The target was the corrinoid adenosyltransferase of Candidatus Curtissbacteria.

Target sequence (possibly one domain of the protein): MDSGQVLRPRSGPFKDREFNRTARMTKQKLIIKKLLRIQSELFVLGADLATPADVKTKVPRITKRYITRLEEEIDSWSDKLPKLRNFILPGGNKVGSKLHLARSVVRRAERAIVDLNRQEKINQNVLIYTNRLSDWFFVAARYINKLENIRENIWKGRG

Starting minibinder sequence: RKKKTLKEFQKNLKEILKHIFEVMIELIKEDDDDGDDKEDKKEMKYILEEYKKRMELFDKLFQ

Predicted structure:
């Protein structure tokens, strides 16, 4: 039977500082998990790009599922972003800046893939995936900035 | 055409992998305000080993 329906956690007596720290750490670990997955997807992207589209081989190819997963993650984060316009404080964030650097290189890679596509047949999903990945990094950077703003507001509210 | 073009892709994709690695490291550092360096070092070491493994496999794909 579902134990979650019988007992509520003791979250009420916990200090807000400990509860918020744990929730933030869990969300950051989920982002790292997604980043590790994307590194694996980039391996497939590289294999696909290195192998002409008409060559029959066991090399994996980028499929539509690679694209839709990025789109689902983008949508999930985007649903959470516009709620707190009055509480969003722009600020320098090392994680966000590095995500924007990653995005800029993805955009450069996309231009090179577009150039290849003009000269050779390639799997079109490669181009679409690369385009979505640049959006993924942009939305991820916004989401991480939102997490930082929530953390700062909670901390300052005690001051 | 292919060697120059593939070399450009290799360079771009490896650079993306490097930036992703750096993002993950920075995320771990943001949790380091309580001085728990040993757990952070273990997690960073895992991420570094995965990064090195993936860079090596990636290089072989463009050979």
């Amino acid at each position: 039977m579902d134990s979650g329906q019988v007992l509520r956690p003791r979250s009420g007596p916990f200090k807000d500082r400990e509860f918020n720290r744990t929730a933030r750490m869990t969300k950051q670990k989920l982002i790292i998990k997604k980043l590790l997955r994307i590194q694996s997807e980039l391996f497939v992207l590289g294999a696909d790009l290195a192998t002409p589209a008409d060559v029959k081989t066991k090399v994996p190819r980028i499929t539509k599922r690679y694209i839709t997963r990025l789109e689902e993650e983008i949508d999930s984060w985007s649903d959470k972003l516009p709620k707190l316009r009055n509480f969003i404080l722009p600020g320098g964030n090392k994680v966000g800046s590095k995500l924007h650097l990653a995005r800029s290189v993805v955009r450069r890679a996309e231009r090179a893939i577009v150039d290849l596509n003009r000269q050779e047949k390639i799997n079109q999903n490669v181009l679409i995936y690369t385009n979505r990945l640049s959006d993924w990094f942009f939305v991820a950077a916004r989401y991480i900035n939102k997490l930082e703003n929530i953390r700062e507001n909670i901390w300052k509210g005690r001051g | 055409r292919k060697k120059k073009t593939l070399k450009e892709f290799q360079k771009n994709l490896k650079e993306i992998l490097k930036h992703i690695f750096e993002v993950m490291i920075e995320l771990i550092k943001e949790d380091d305000d309580d001085g728990d360096d040993k757990e952070d070092k273990k997690e960073m070491k895992y991420i570094l080993e995965e990064y090195k493994k993936r860079m090596e496999l990636f290089d072989k794909l463009f050979q």

Every structure and binding outcome reported here came from computation, not from experiment.

Round 1 applied L27N+L61Y to the starting design, and the predicted effect was strongly negative. In binder helix 1, L27 had nestled among target Q28, I31, I32 and V95, whereas N27 reached only V95. In helix 2, Y61 kept the leucine's contact with target F43 but lost A47. A polar amide in a largely hydrophobic site was a plausible cause, although the bulkier tyrosine may have contributed. The starting design remained the running best.

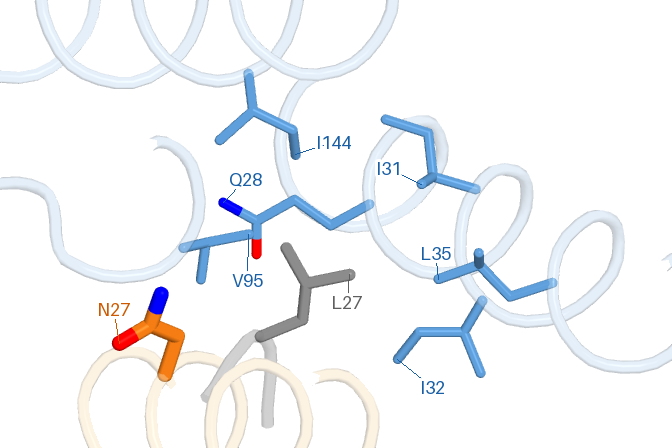
L27N near target Q28, I31, I32 and V95, with the old side chain in gray, the new one in orange and target residues in blue. Each close-up shows one of several predicted models, with close polar atoms joined by dashes; some don't hold up in repeat predictions, and the text doesn't count them.

Round 2 introduced M24Q, which was predicted to stabilize the complex. This helix 1 methionine had rested against target I32, L35 and L36. Glutamine gave up L36, retained I32 and L35, and formed a hydrogen bond to the I32 backbone. Its similar length and polar tip probably let it combine packing with hydrogen bonding. Contacts also shifted elsewhere: binder E50 met target L36 and binder R1 engaged target L49 and L116, while binder L17 and R54 lost hydrogen bonds to target Q39. M24Q was carried forward.

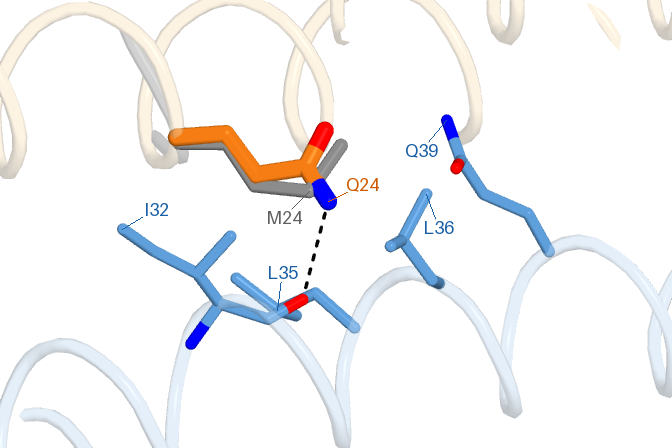
M24Q beside target I32, L35, L36 and Q39.

In round 3, E8H had a neutral predicted effect relative to the new running best. Binder E8, in helix 1, had only grazed target A112, and histidine found no lasting partner, suggesting that this position contributed little. The mutation was not kept.

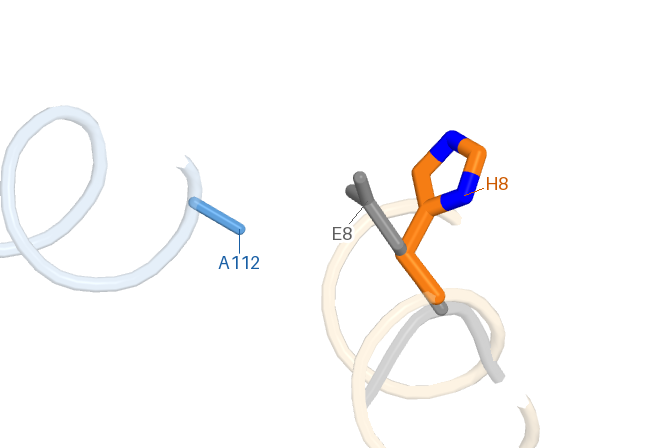
E8H shown with target A112.

Round 4 tested R1M+N12S, which left predicted stability about the same. At the binder's N-terminus, methionine exchanged the arginine's interactions with target L49, L116 and E120 for a glancing contact with Q119. In helix 1, S12 lost the asparagine's hydrogen bond to target R108 and only brushed A109. New contacts, including a hydrogen bond from binder Q24 to target Q39, may have compensated. Neither mutation was retained.

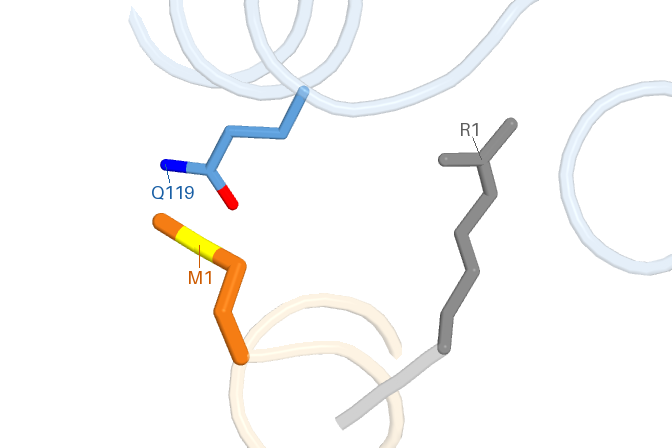
R1M near target Q119, with the old binder overlaid on the new pose.

I16L+L61I, in round 5, was predicted neither to stabilize nor to destabilize the complex. Leucine at binder position 16 stayed in the hydrophobic patch of target L42, V106 and F137, trading V105 for A102. At binder position 61, isoleucine withdrew from target G46 and A47 and only skimmed F43. Both mutations preserved side-chain size and hydrophobicity, which may explain the tolerance. The running best stood.

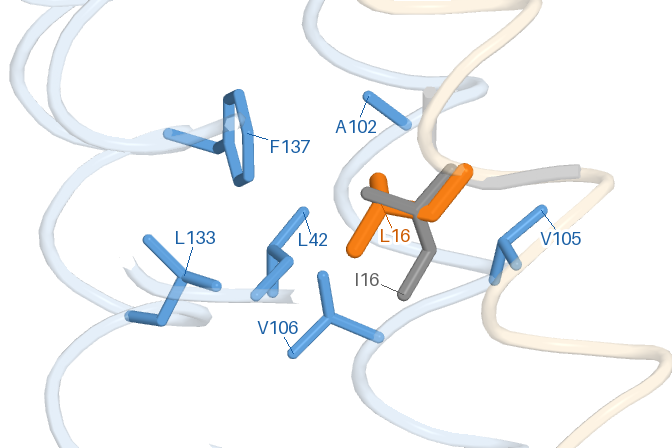
I16L among target L42, A102, V105, V106 and F137.

Round 6 made D31S, with no appreciable predicted effect. The aspartate, late in binder helix 1, had touched target M25 and formed a salt bridge with K29. Serine kept only a faint contact with M25, so that charge pair appeared dispensable. The mutation was set aside.

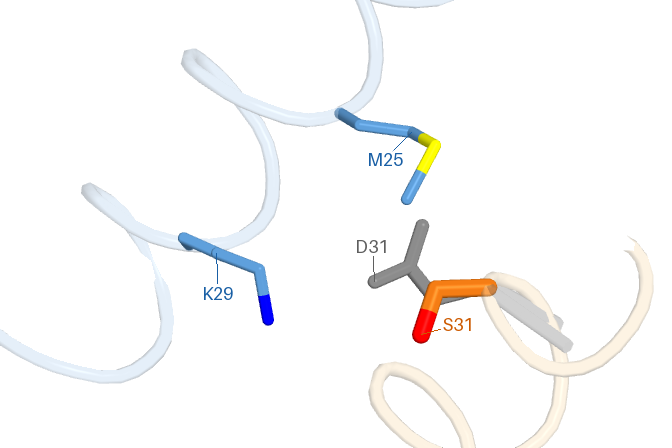
D31S alongside target M25 and K29.

For H19Y in round 7, the predicted effect was also neutral. Midway along binder helix 1, tyrosine preserved the histidine's contacts with target L101 and A102 and extended to V105. The larger ring's additional reach brought no evident benefit, and the binder kept H19.

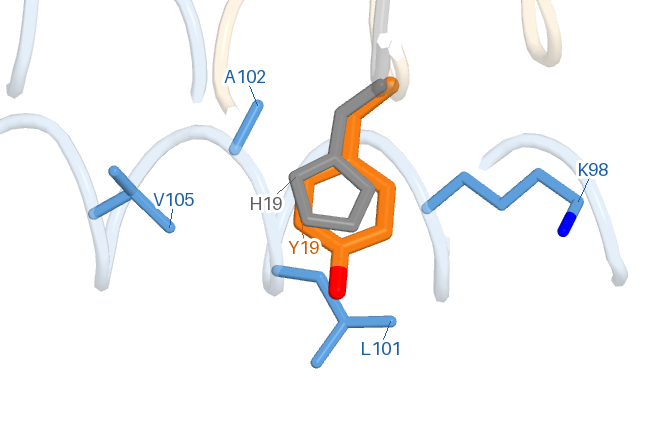
H19Y with target K98, L101, A102 and V105.

Round 8 examined I16L alone, and predicted stability matched the running best. Leucine again exchanged target V105 for A102 while holding L42, V106 and F137. This nonpolar patch seemed to accept either branching pattern, and the mutation was not adopted.

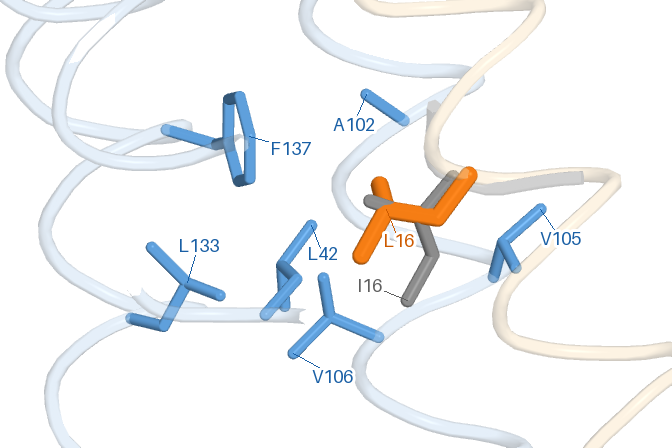
I16L surrounded by target L42, A102, V105, V106, L133 and F137.

In round 9, E26D made essentially no predicted difference. Binder E26, in helix 1, had lain against target K98, and the shorter aspartate formed a salt bridge with that lysine. Surface charge pairs compete with water and often yield little net gain, which may have applied here. The running best was unchanged.

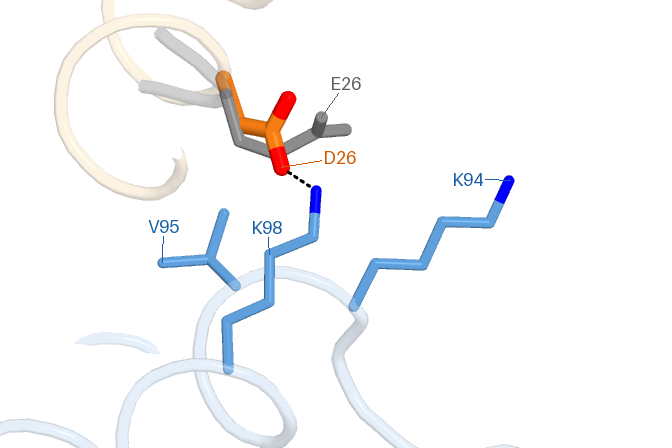
E26D near target K94, V95 and K98.

Round 10 combined N12A+H19I in helix 1, for a neutral predicted effect. Binder A12 still touched target A109 but could not hydrogen-bond to R108, while binder I19 added target K98 to the existing contacts with L101 and A102. Binder K2 also replaced R1 against target L116 and E120. Together with round 4, this suggested that the hydrogen bond from position 12 was not essential. The pair was dropped.

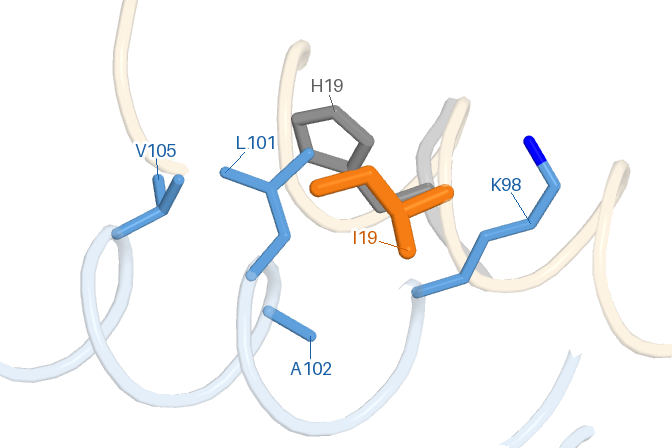
H19I beside target K98, L101, A102 and V105.

With E22D+E26I in round 11, the complex was predicted to be about as stable as the running best. Binder D22 gained a salt bridge to target K98, and one helical turn away, position 26 moved from K98 to target K94 and V95. Isoleucine was chemically suited to a valine and a lysine's aliphatic stem, but these new contacts produced no net advantage. Neither mutation was carried forward.

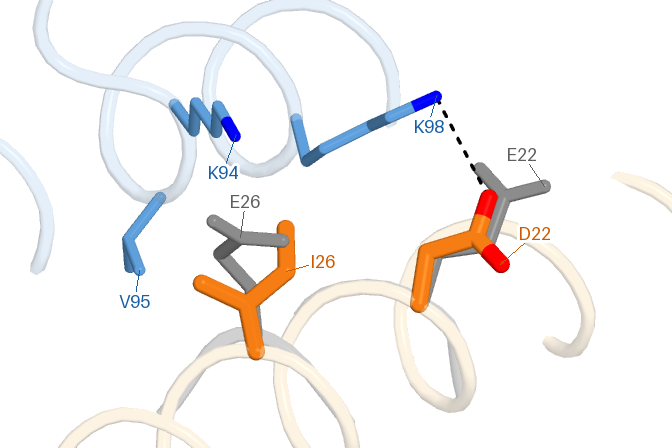
E22D+E26I with target K94, V95 and K98.

Round 12 placed R54W+F58V in helix 2, and the predicted effect was positive. Binder R54 had touched target Q39 and hydrogen-bonded to S40 and the L36 backbone. Tryptophan gave up those bonds and lay across target Q39, S40 and F43. Binder F58 had contacted target L42 and F43, whereas the smaller valine scarcely reached F43. In helix 1, binder F9 gained target L45 and A109 and binder L13 gained target L42, although R1 lost its interactions. The broad indole may have covered the surface around target F43 more favorably, with valine making room, but neither mutation was tested alone. Both joined M24Q in the running best.

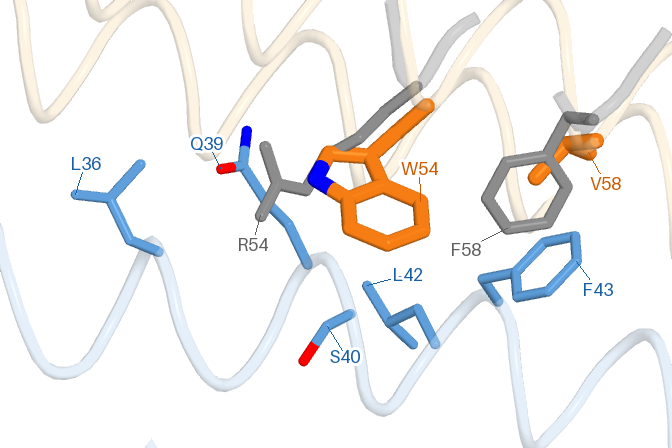
R54W+F58V facing target L36, Q39, S40, L42 and F43.

Round 13 added I16L+L57K to that design, without shifting predicted stability. Binder L16 made its familiar exchange of target V105 for A102. In helix 2, K57 leaned on target F43 as the leucine had, presumably through its methylene chain. The mutations were not kept.

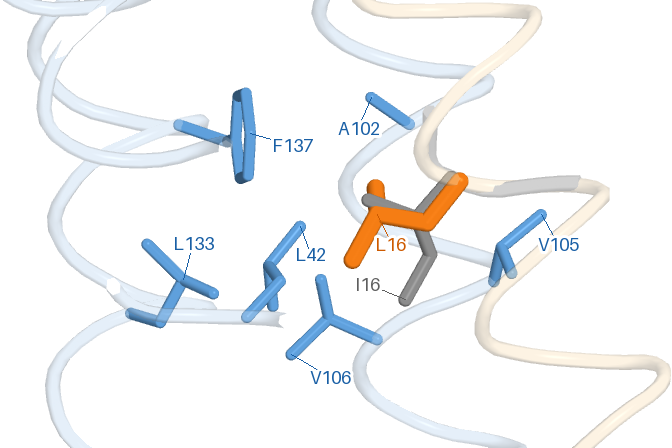
I16L amid target L42, A102, V105, V106 and F137.

The predicted effect of H19I+E30Q in round 14 was neutral. Binder I19 again reached target K98. Farther along helix 1, E30 had hydrogen-bonded to target Q28 and N93 while sitting near the negatively charged E148. Glutamine removed the like-charge pairing but also lost the hydrogen bonds, so the two effects may have cancelled. The running best stayed in place.

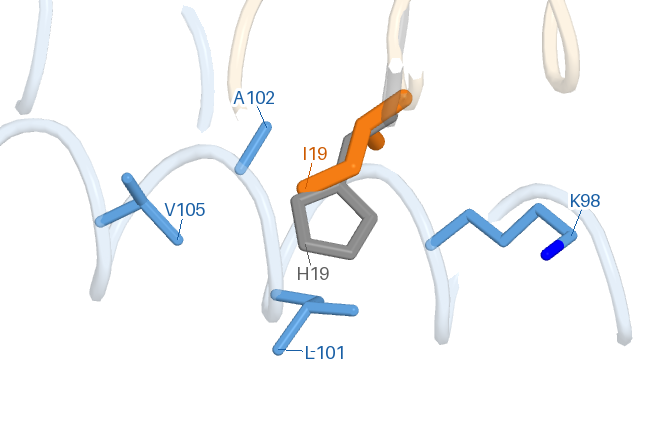
H19I next to target K98, L101, A102 and V105.

Round 15 tried D33E, and predicted binding was essentially unaltered. Neither acid made a persistent target contact from this position late in binder helix 1, so the extra methylene apparently had nothing to engage. The binder kept D33.

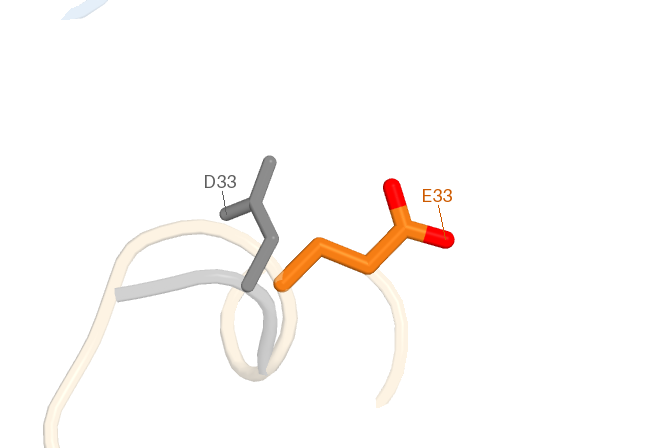
D33E, with no target residue close enough to be drawn.

In round 16, T5A+D31S was predicted to leave the complex about equally stable. Binder T5 had rested on target L116, and binder D31 had lightly brushed target M25 and Q28. Both smaller replacements lost steady contact, implying that these positions at opposite ends of helix 1 bore little of the interface. The pair was not retained.

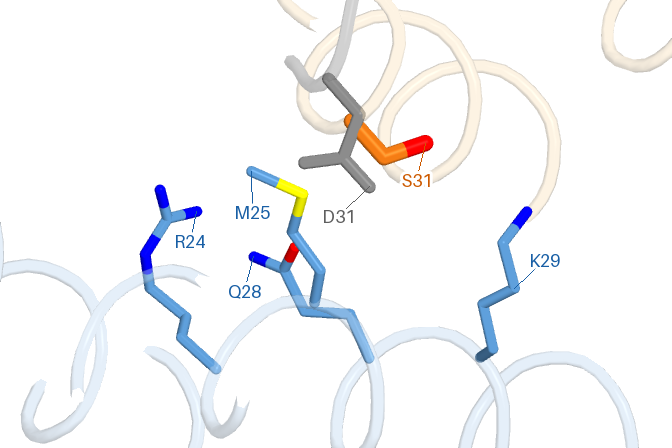
D31S near target R24, M25, Q28 and K29.

Round 17 tested L61I by itself, with a neutral predicted effect. Unlike in round 5, isoleucine maintained the leucine's contacts with target F43, G46 and A47, consistent with either aliphatic residue fitting there. Binder R1 recovered its interactions with target L49, L116 and E120, again with no sign that they were decisive. The running best kept L61.

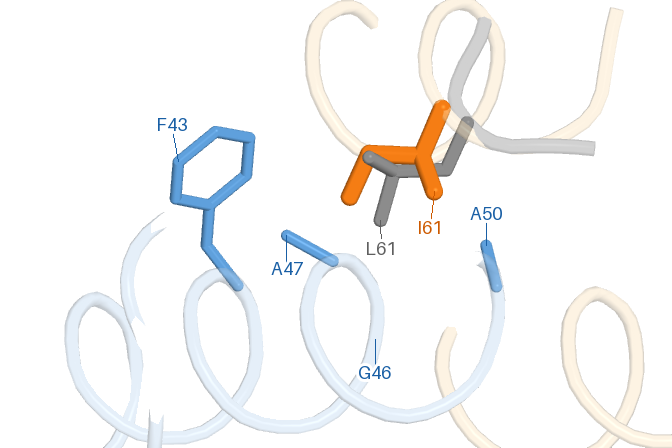
L61I against target F43, G46, A47 and A50.

Round 18 returned to I16L alone, and predicted stability held level. Leucine once more contacted target L42, A102, V106 and F137, while binder I28 picked up target I32. The site therefore appeared to tolerate both isomers before and after the helix 2 mutations. I16L was not adopted.

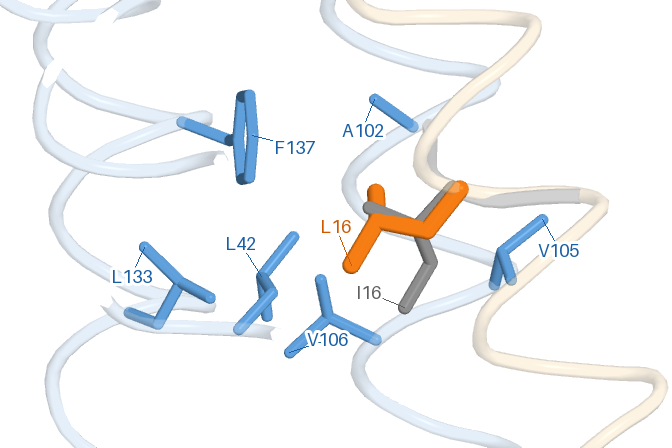
I16L with target L42, A102, V105, V106, L133 and F137.

The best design overall was that of round 12, carrying M24Q+R54W+F58V. It was predicted to form a more stable complex than the starting design, and its interface was modelled with confidence.

Final sequence: RKKKTLKEFQKNLKEILKHIFEVQIELIKEDDDDGDDKEDKKEMKYILEEYKKWMELVDKLFQ

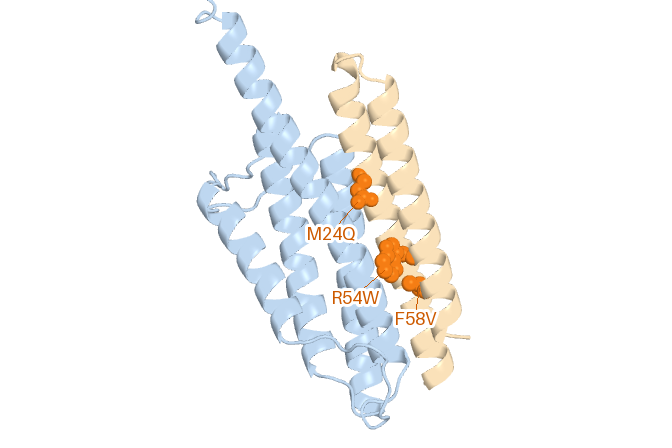
The whole final complex, with the target in pale blue, the binder in pale orange and the side chains changed by M24Q+R54W+F58V as orange spheres.

Taken together, the predictions favored a binder with a continuous hydrophobic face along helix 1. Binder F9 lay against target L45, L49, A109 and I113, and position 16 accepted isoleucine or leucine against target L42, V106 and F137. Binder I20 and V23 flanked target L35, and binder L27 met target I31, I32 and V95. The roles of F9, I20 and V23 were inferred from contacts alone, since they were never mutated. Within this face, position 24 favored glutamine over methionine, probably because it could both pack and hydrogen-bond to the target I32 backbone.

On helix 2, the predictions favored covering target F43 with a large aromatic residue at binder position 54, paired with a smaller nonpolar one at 58. Leucine or lysine served at 57, and leucine or isoleucine at 61. The combination to avoid was a short polar residue at 27 with a bulky aromatic at 61, although their separate costs were unresolved. Position 19 tolerated histidine, tyrosine or isoleucine, and neither new salt bridges to target K98 nor mutations near the ends of helix 1 offered a predicted gain.